A binder for this site on a DUF952 domain-containing protein from Vibrio has to deal with two kinds of chemistry at once. The surface includes a run of nonpolar residues (a cysteine, two phenylalanines and a valine), while aspartates, a lysine and loops with accessible backbone groups lie around it. Covering the nonpolar part excludes water, but any polar group buried along the way needs a new partner.

The target sequence is: MLYHLLTKDDYRKYESTEYYKPASFKNDGFIHLAYKEQVQKILDCFFVGVNEVYLLEIDINAVAQSLKDEPPAGIVDNGVLYPHLYSPLWKQAVVKTIRLVTDSAGALKANL

The starting binder, a nanobody of 116 residues, is: EVQLVESGGGQVETGGSLRLSCQASGSTFSYYNMAWFRQRPGKEREFVATIMPFDGSTTYGSSVKGRFTISRDNAKSTVYLQMNSLKPEDTAVYYCYASNLVSKSWGQGTQVTVSS

Folding the sequences together gives this model.
Amino acid sequence: MLYHLLTKDDYRKYESTEYYKPASFKNDGFIHLAYKEQVQKILDCFFVGVNEVYLLEIDINAVAQSLKDEPPAGIVDNGVLYPHLYSPLWKQAVVKTIRLVTDSAGALKANL
Amino acid sequence: EVQLVESGGGQVETGGSLRLSCQASGSTFSYYNMAWFRQRPGKEREFVATIMPFDGSTTYGSSVKGRFTISRDNAKSTVYLQMNSLKPEDTAVYYCYASNLVSKSWGQGTQVTVSS
Repeated sequence: MLYHLLTKDDYRKYESTEYYKPASFKNDGFIHLAYKEQVQKILDCFFVGVNEVYLLEIDINAVAQSLKDEPPAGIVDNGVLYPHLYSPLWKQAVVKTIRLVTDSAGALKANL
Repeated sequence: EVQLVESGGGQVETGGSLRLSCQASGSTFSYYNMAWFRQRPGKEREFVATIMPFDGSTTYGSSVKGRFTISRDNAKSTVYLQMNSLKPEDTAVYYCYASNLVSKSWGQGTQVTVSS
């Protein structure tokens, strides 16, 4: 399974479309995805201070033909690759939506 | 890694405005998530605002939403915090923060004091 992380506002935009493109898609040409074990790192690094996040759980087989494992943008390659989706995200490829809210300590935990 | 230096703190009256700046050096600025935190007297450090790399998406703490605006200028390697309608409870040391998938950095902090 692959994951895409959305703020509440971006999740509302996702819900209204059959093929979703985050705002970054225009410049990047791909959608940033994550494997299960990478989700917590992304929360910790890019969702600092965010108290509500939506995880889209994506069937890897539904997107495989446009998927490429690449180094994260702007990082010297340290051997850790992240899945990049070189197409809009087809809503039917999303098999589950997980809403995360901060715990009593103010932390977002993926619990995957 | 990136090094961060805050500036623009000072004393201001209730209802006033200040603009904080955070100058980054060392690494490519445009790939970092940038944020402001603050530490009020006797309190733990708390989130104020964040601005993501790439699409520039912003998120604000509930106590500052509508009054504070975070922005970034990638050409100048600088993030800003425009603070309007300041209240005595906004008195704190404000810290710049930068993160990416491999590193996290804090600035030294700048004092903001809002007088009655």

Residues are numbered sequentially along each chain, without an antibody numbering scheme. All structures and binding effects here are computed estimates that only experiment could confirm.

In the starting model, the binder's CDR3 loop places S99 against target C45 and L101 among several nonpolar target side chains. Binder N33 in CDR1 and P53 in CDR2 rest on target F46, while binder F37, F47 and Y97 gather around target V48. Each mutant is made from, and compared with, the best design so far, called the parent sequence.

The complex formed by the target and the binder bearing N33F is predicted to be looser than with the parent sequence. Binder N33 lies against target F46, and an aromatic ring might seem a natural partner there. The mutant has no reliably modelled binding mode, however, so no contacts are available to explain the loss. The starting sequence remains the parent.

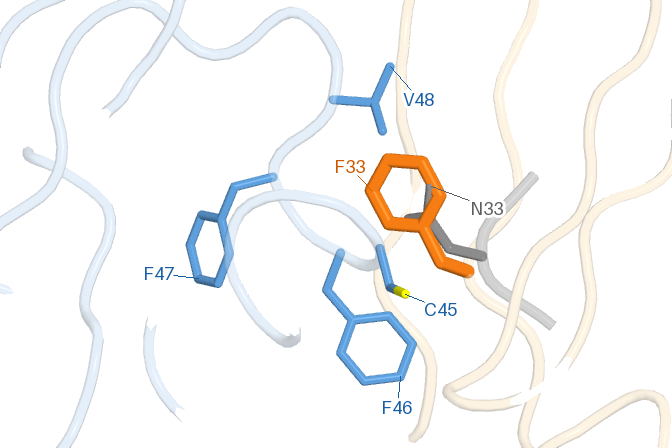
The N33F mutation beside target C45, F46, F47 and V48, with the old side chain in gray, the new one in orange and target residues in blue. These views use one predicted model apiece and draw its polar contacts as dashes; the text goes by what most predictions agree on, which may be fewer bonds.

As a result of Y31D, P53V, F54M and L101Q together, much of the predicted affinity is lost. In the parent, binder Y31 covers target A73 and G74, P53 meets F46, and F54 meets A73. Binder L101 touches target C45, F46, P72 and Y82, and its backbone hydrogen-bonds to K41. The mutant cannot be placed with confidence. Removing two aromatic rings and making the leucine polar could all be costly, but their effects cannot be separated.

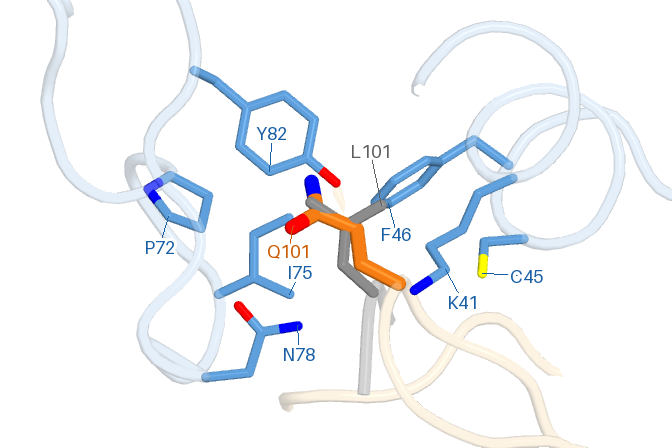
L101Q, one of the four mutations, with target K41, C45, F46, P72, I75, N78 and Y82.

The S99F mutant is expected to be a much worse binder than the parent sequence. Binder S99 sits against target C45 and forms a hydrogen bond to its backbone. Phenylalanine has no hydroxyl and needs far more room, and the model no longer settles on a dependable complex.

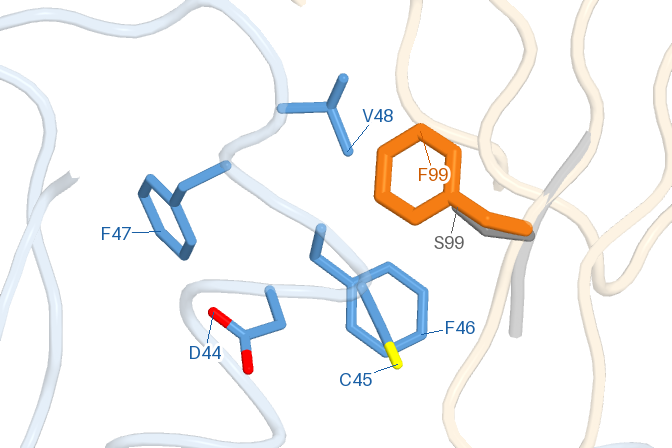
S99F laid onto the parent's pose, near target D44, C45, F46, F47 and V48.

With S99L, the complex is also likely to be much looser than the parent's, and its geometry is uncertain. Leucine is smaller than phenylalanine and is not aromatic, so the difficulty at this CDR3 position probably extends beyond rings. Both mutations add bulk, and neither side chain can hydrogen-bond to the backbone of target C45.

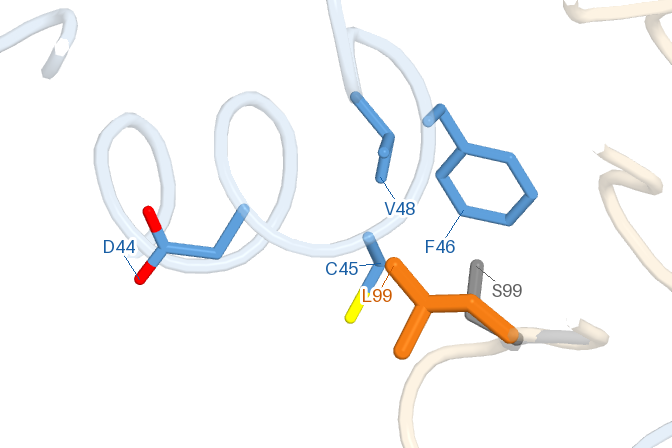
S99L laid onto the parent's pose, near target D44, C45, F46 and V48.

The L101R mutation causes a large loss of predicted affinity. Leucine suits the largely nonpolar surroundings formed by target C45, F46, P72 and Y82. Arginine brings a longer chain and a positive charge that is expensive to remove from water, with target K41 close by. This is a plausible cause, although no trustworthy structure of the mutant confirms it.

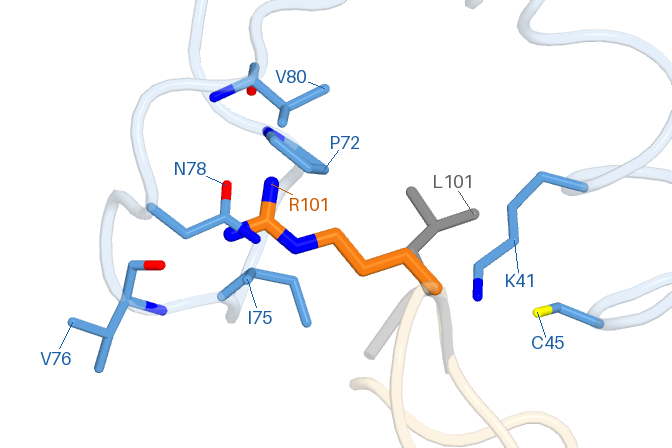
L101R laid onto the parent's pose, with target K41, C45, P72, I75, V76, N78 and V80.

The mutant combining M52L, D55N, S99L and L101E is predicted to bind far worse than the parent sequence. In the parent's CDR2, M52 touches target F47, while D55 touches target A23 and lies near the like charge of target D10. The new contacts cannot be established. S99L is already damaging alone, and L101E puts a charge in the leucine's place, so little can be learned about the two CDR2 mutations.

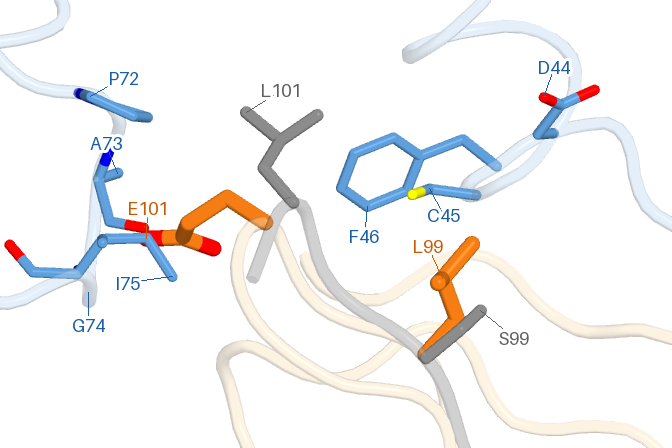
L101E and S99L laid onto the parent's pose, with target D44, C45, F46, P72, A73, G74 and I75.

The binder bearing S99R likely forms a much looser complex than the parent does, again without a well-defined pose. Arginine can donate hydrogen bonds, and target D44 is in the neighborhood, yet polarity does not rescue the position. Aromatic, aliphatic and charged replacements all fare poorly, which suggests that serine's small size matters next to target C45.

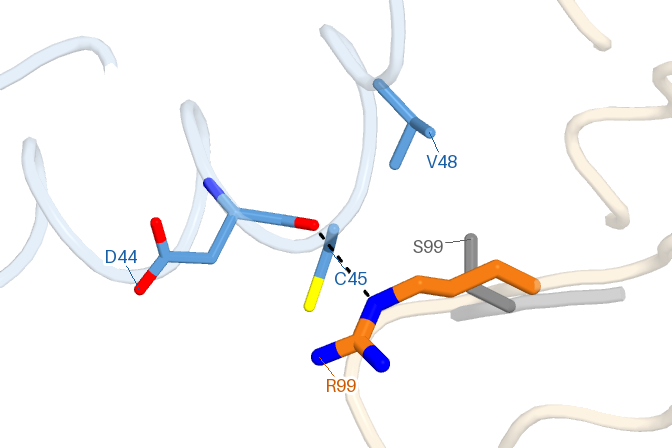
S99R near target D44, C45 and V48.

As a result of M52Q, predicted affinity rises greatly. Methionine at this CDR2 position only makes nonpolar contact with target F47. Glutamine, of similar length, keeps that contact and adds a hydrogen bond to the backbone of target F46, probably through its amide NH₂. Nearby, binder F54 gains contact with target H32, and binder D55 hydrogen-bonds to both the side chain and the backbone of target S24. The amide may therefore help seat the whole loop. This mutant becomes the parent sequence.

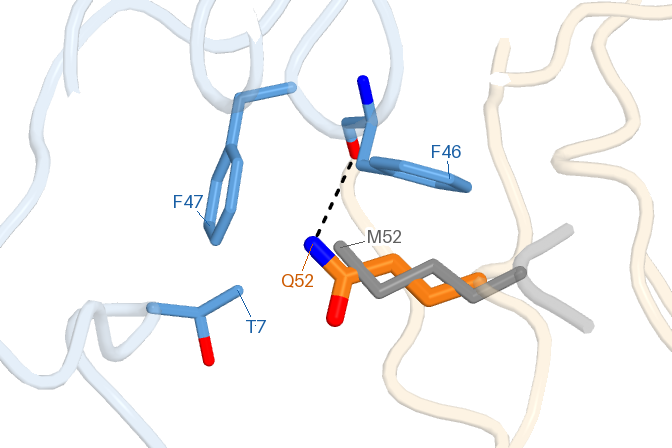
M52Q with target T7, F46 and F47.

The S57G mutant is expected to bind about as well as its parent. Binder S57, in CDR2, hydrogen-bonds to target D10, whereas the glycine makes no lasting contact. The bond apparently contributes little on balance, as often happens when water can serve both partners equally well. The parent keeps its serine.

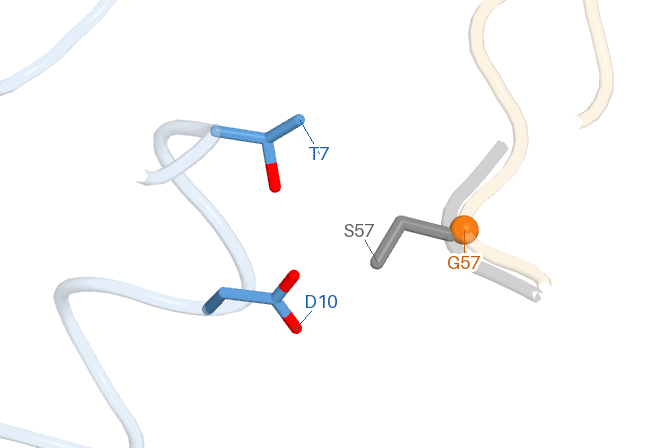
S57G near target T7 and D10.

The complex with the binder bearing D55G is likely tighter than with the parent sequence. Glycine gives up both hydrogen bonds to target S24 and has no stable contact of its own, but it also removes a negative charge near target D10. Relief of that repulsion may outweigh the lost bonds, and glycine's backbone freedom could help too. Binder F54 shifts, leaving target H32 and A73 and meeting N27. D55G is carried forward alongside M52Q.

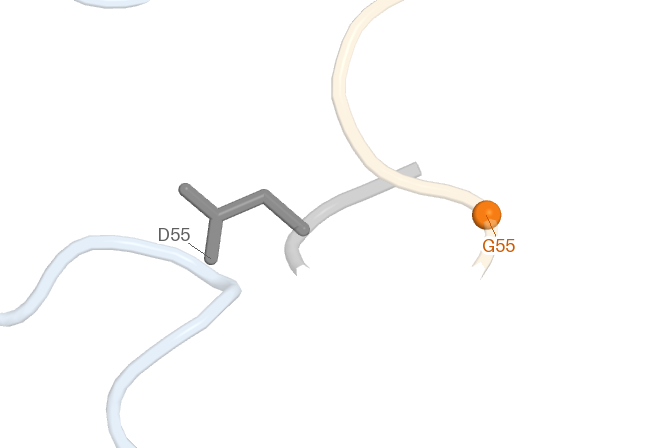
D55G with the old binder laid onto the new pose, where no target residue is close enough to be drawn.

Introducing S57Y lowers predicted affinity sharply. The tyrosine exchanges serine's hydrogen bond to target D10 for contact with target T7 and D9, and across the interface binder L101 trades target I75 for I42. Since glycine loses the same bond without harm, the bulky ring is the likelier cause, perhaps because it nudges the binder out of position.

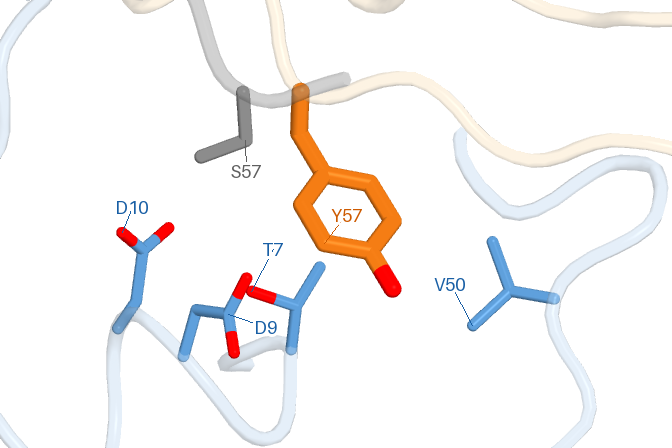
S57Y with target T7, D9, D10 and V50.

The T28H mutant is predicted to be as good a binder as the parent sequence. Binder T28, in CDR1, only grazes target G74. Histidine makes fuller contact with that residue, while binder L101 loses touch with target I75. The added contact brings no clear benefit, and the mutation is not retained.

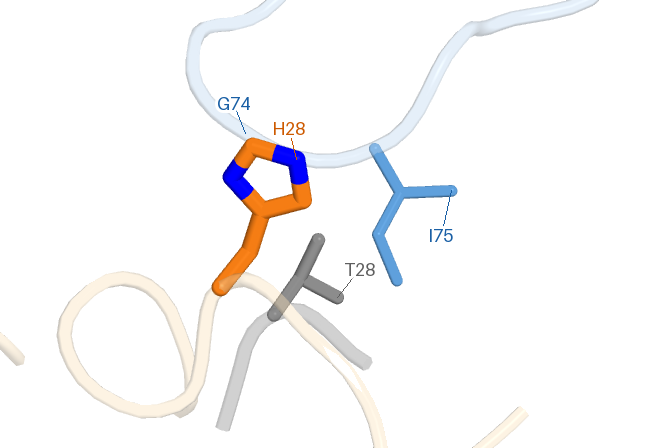
T28H near target G74 and I75.

With Q52E, the complex is likely far looser than the parent's. Glutamate has nearly the shape of glutamine, but its carboxylate cannot donate a hydrogen bond. The bond to the backbone of target F46 disappears, and no persistent contact replaces it. A negative charge in the vicinity of target D10 may add to the penalty.

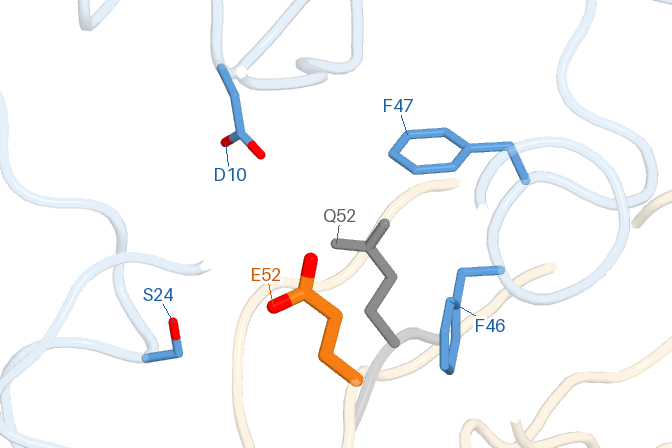
Q52E with target D10, S24, F46 and F47.

As a result of Q52R, predicted affinity is neither gained nor lost. Arginine preserves the hydrogen bond to the backbone of target F46 and also lies against that residue, although binder S57 loses its bond to target D10. Glutamine and arginine have side-chain donors, whereas methionine and glutamate do not, so donation seems to be the property that counts. The parent keeps Q52.

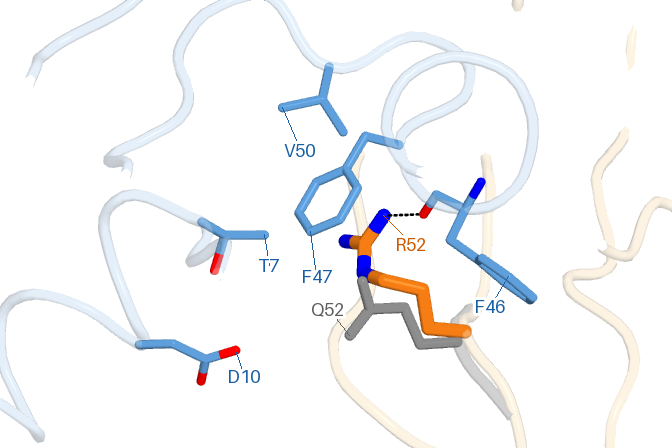
Q52R with target T7, D10, F46, F47 and V50.

The T50I mutant is expected to be a far worse binder than the parent sequence. Binder T50, at the start of CDR2, brushes target V48 and V50. Isoleucine brushes the same residues and F46 as well, without fitting closely against any of them. These contacts do not account for so large a loss.

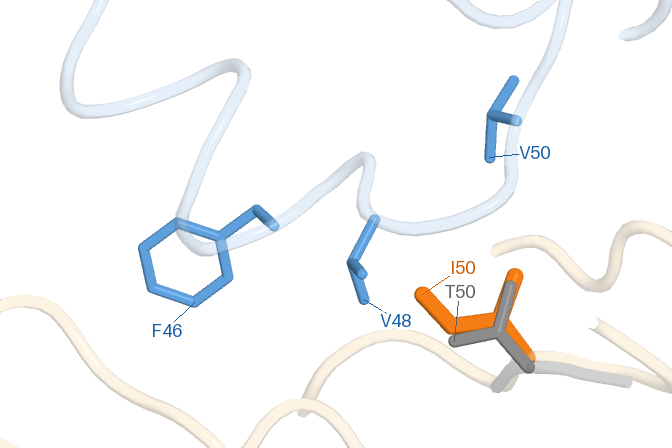
T50I near target F46, V48 and V50.

The binder bearing N33P, P53V, T59D and Y97L likely forms a much looser complex than its parent. Binder P33 still meets target F46, and L97 still meets V48. However, V53 has only a weak hold on target F46, and D59 replaces threonine's close fit against target V50 with glancing contacts to V50 and N51. Binder F54 gains contact with target S24. Poorer packing and altered loop shapes from the proline exchanges are both possible causes, but no single mutation can be blamed.

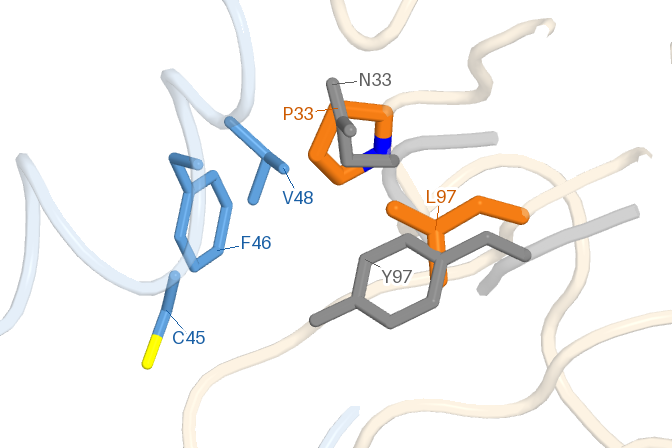
N33P and Y97L, two of the four mutations, with target C45, F46 and V48.

Together, T28S, Y32F, N33F and S57G bring a gain in predicted affinity. Binder F33 spans target F46, F47 and V48, where asparagine reached only F46. Binder S28 rests on target G74 and hydrogen-bonds to its backbone, and the backbone of binder G57 takes over the bond to target D10. Binder F32, like the tyrosine before it, makes no sustained contact. Its neighbor Y31 gains hydrogen bonds to target N27 and D28 and lies against D28, while binder L101 loses target I75.

N33F alone is unfavorable in the starting sequence, and S57G alone is neutral in an earlier parent. Their effects may depend on the surrounding residues, so the gain can be credited only to the group. All four mutations enter the parent sequence.

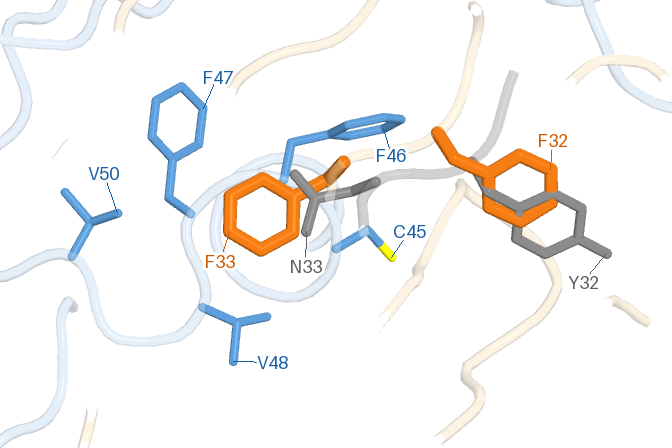
N33F and Y32F, two of the four mutations, with target C45, F46, F47, V48 and V50.

The F54N mutant is predicted to bind much worse than this parent. The ring of binder F54 covers target A23, S24 and N27. Asparagine retains only S24 and adds a hydrogen bond to target D28, while binder Y31 loses its bond to N27 and its packing against D28. One new polar contact apparently cannot replace a broad ring that may also help position Y31. The parent keeps F54.

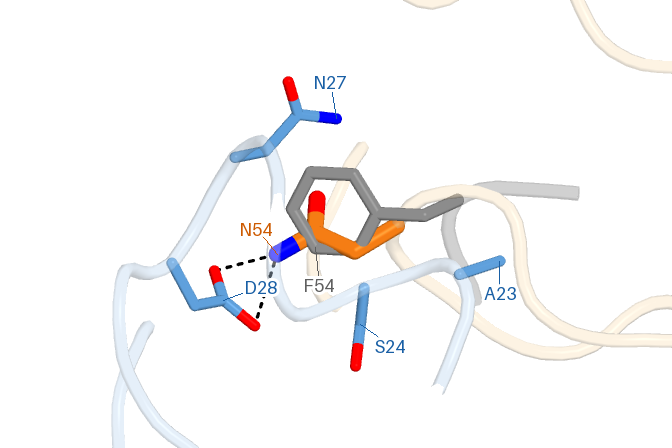
F54N with target A23, S24, N27 and D28.

The best design overall thus carries T28S, Y32F, N33F, M52Q, D55G and S57G. It has a confidently modelled interface and is predicted to bind far better than the starting nanobody.

Its sequence is: EVQLVESGGGQVETGGSLRLSCQASGSSFSYFFMAWFRQRPGKEREFVATIQPFGGGTTYGSSVKGRFTISRDNAKSTVYLQMNSLKPEDTAVYYCYASNLVSKSWGQGTQVTVSS

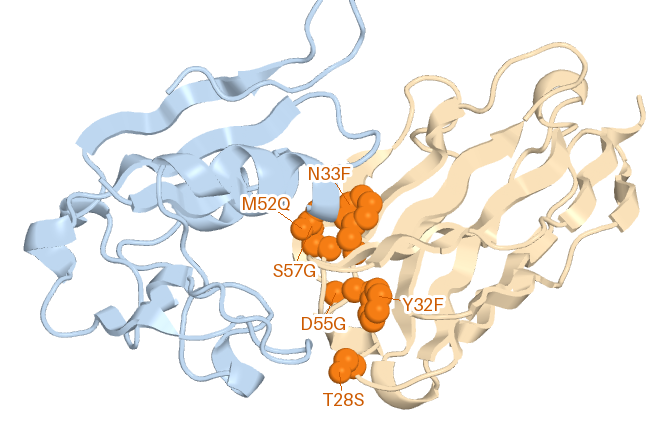
The whole final complex, with the target in pale blue, the binder in pale orange and the side chains that differ from the start as orange spheres.

The predictions favor a binder that covers the target's nonpolar stretch from C45 to V48 while also pairing with its backbone. Binder position 52 calls for a long hydrogen-bond donor, glutamine or arginine, directed at target F46. Position 99 favors a small serine against target C45, and position 101 a leucine among target C45, F46, P72 and Y82. Aromatic side chains complete the modelled interface: binder F37 and Y97 on target V48, Y31 and F54 around target N27, and F33 across target F46 to V48, though F33 is supported only in combination with other mutations.

Near target D10, the predictions favor glycine over aspartate at binder position 55, and serine or glycine at 57. They argue against bulk at 57 or 99, a charge at 101, a carboxylate at 52, isoleucine at 50, and exchanging the ring at 54 for a small amide.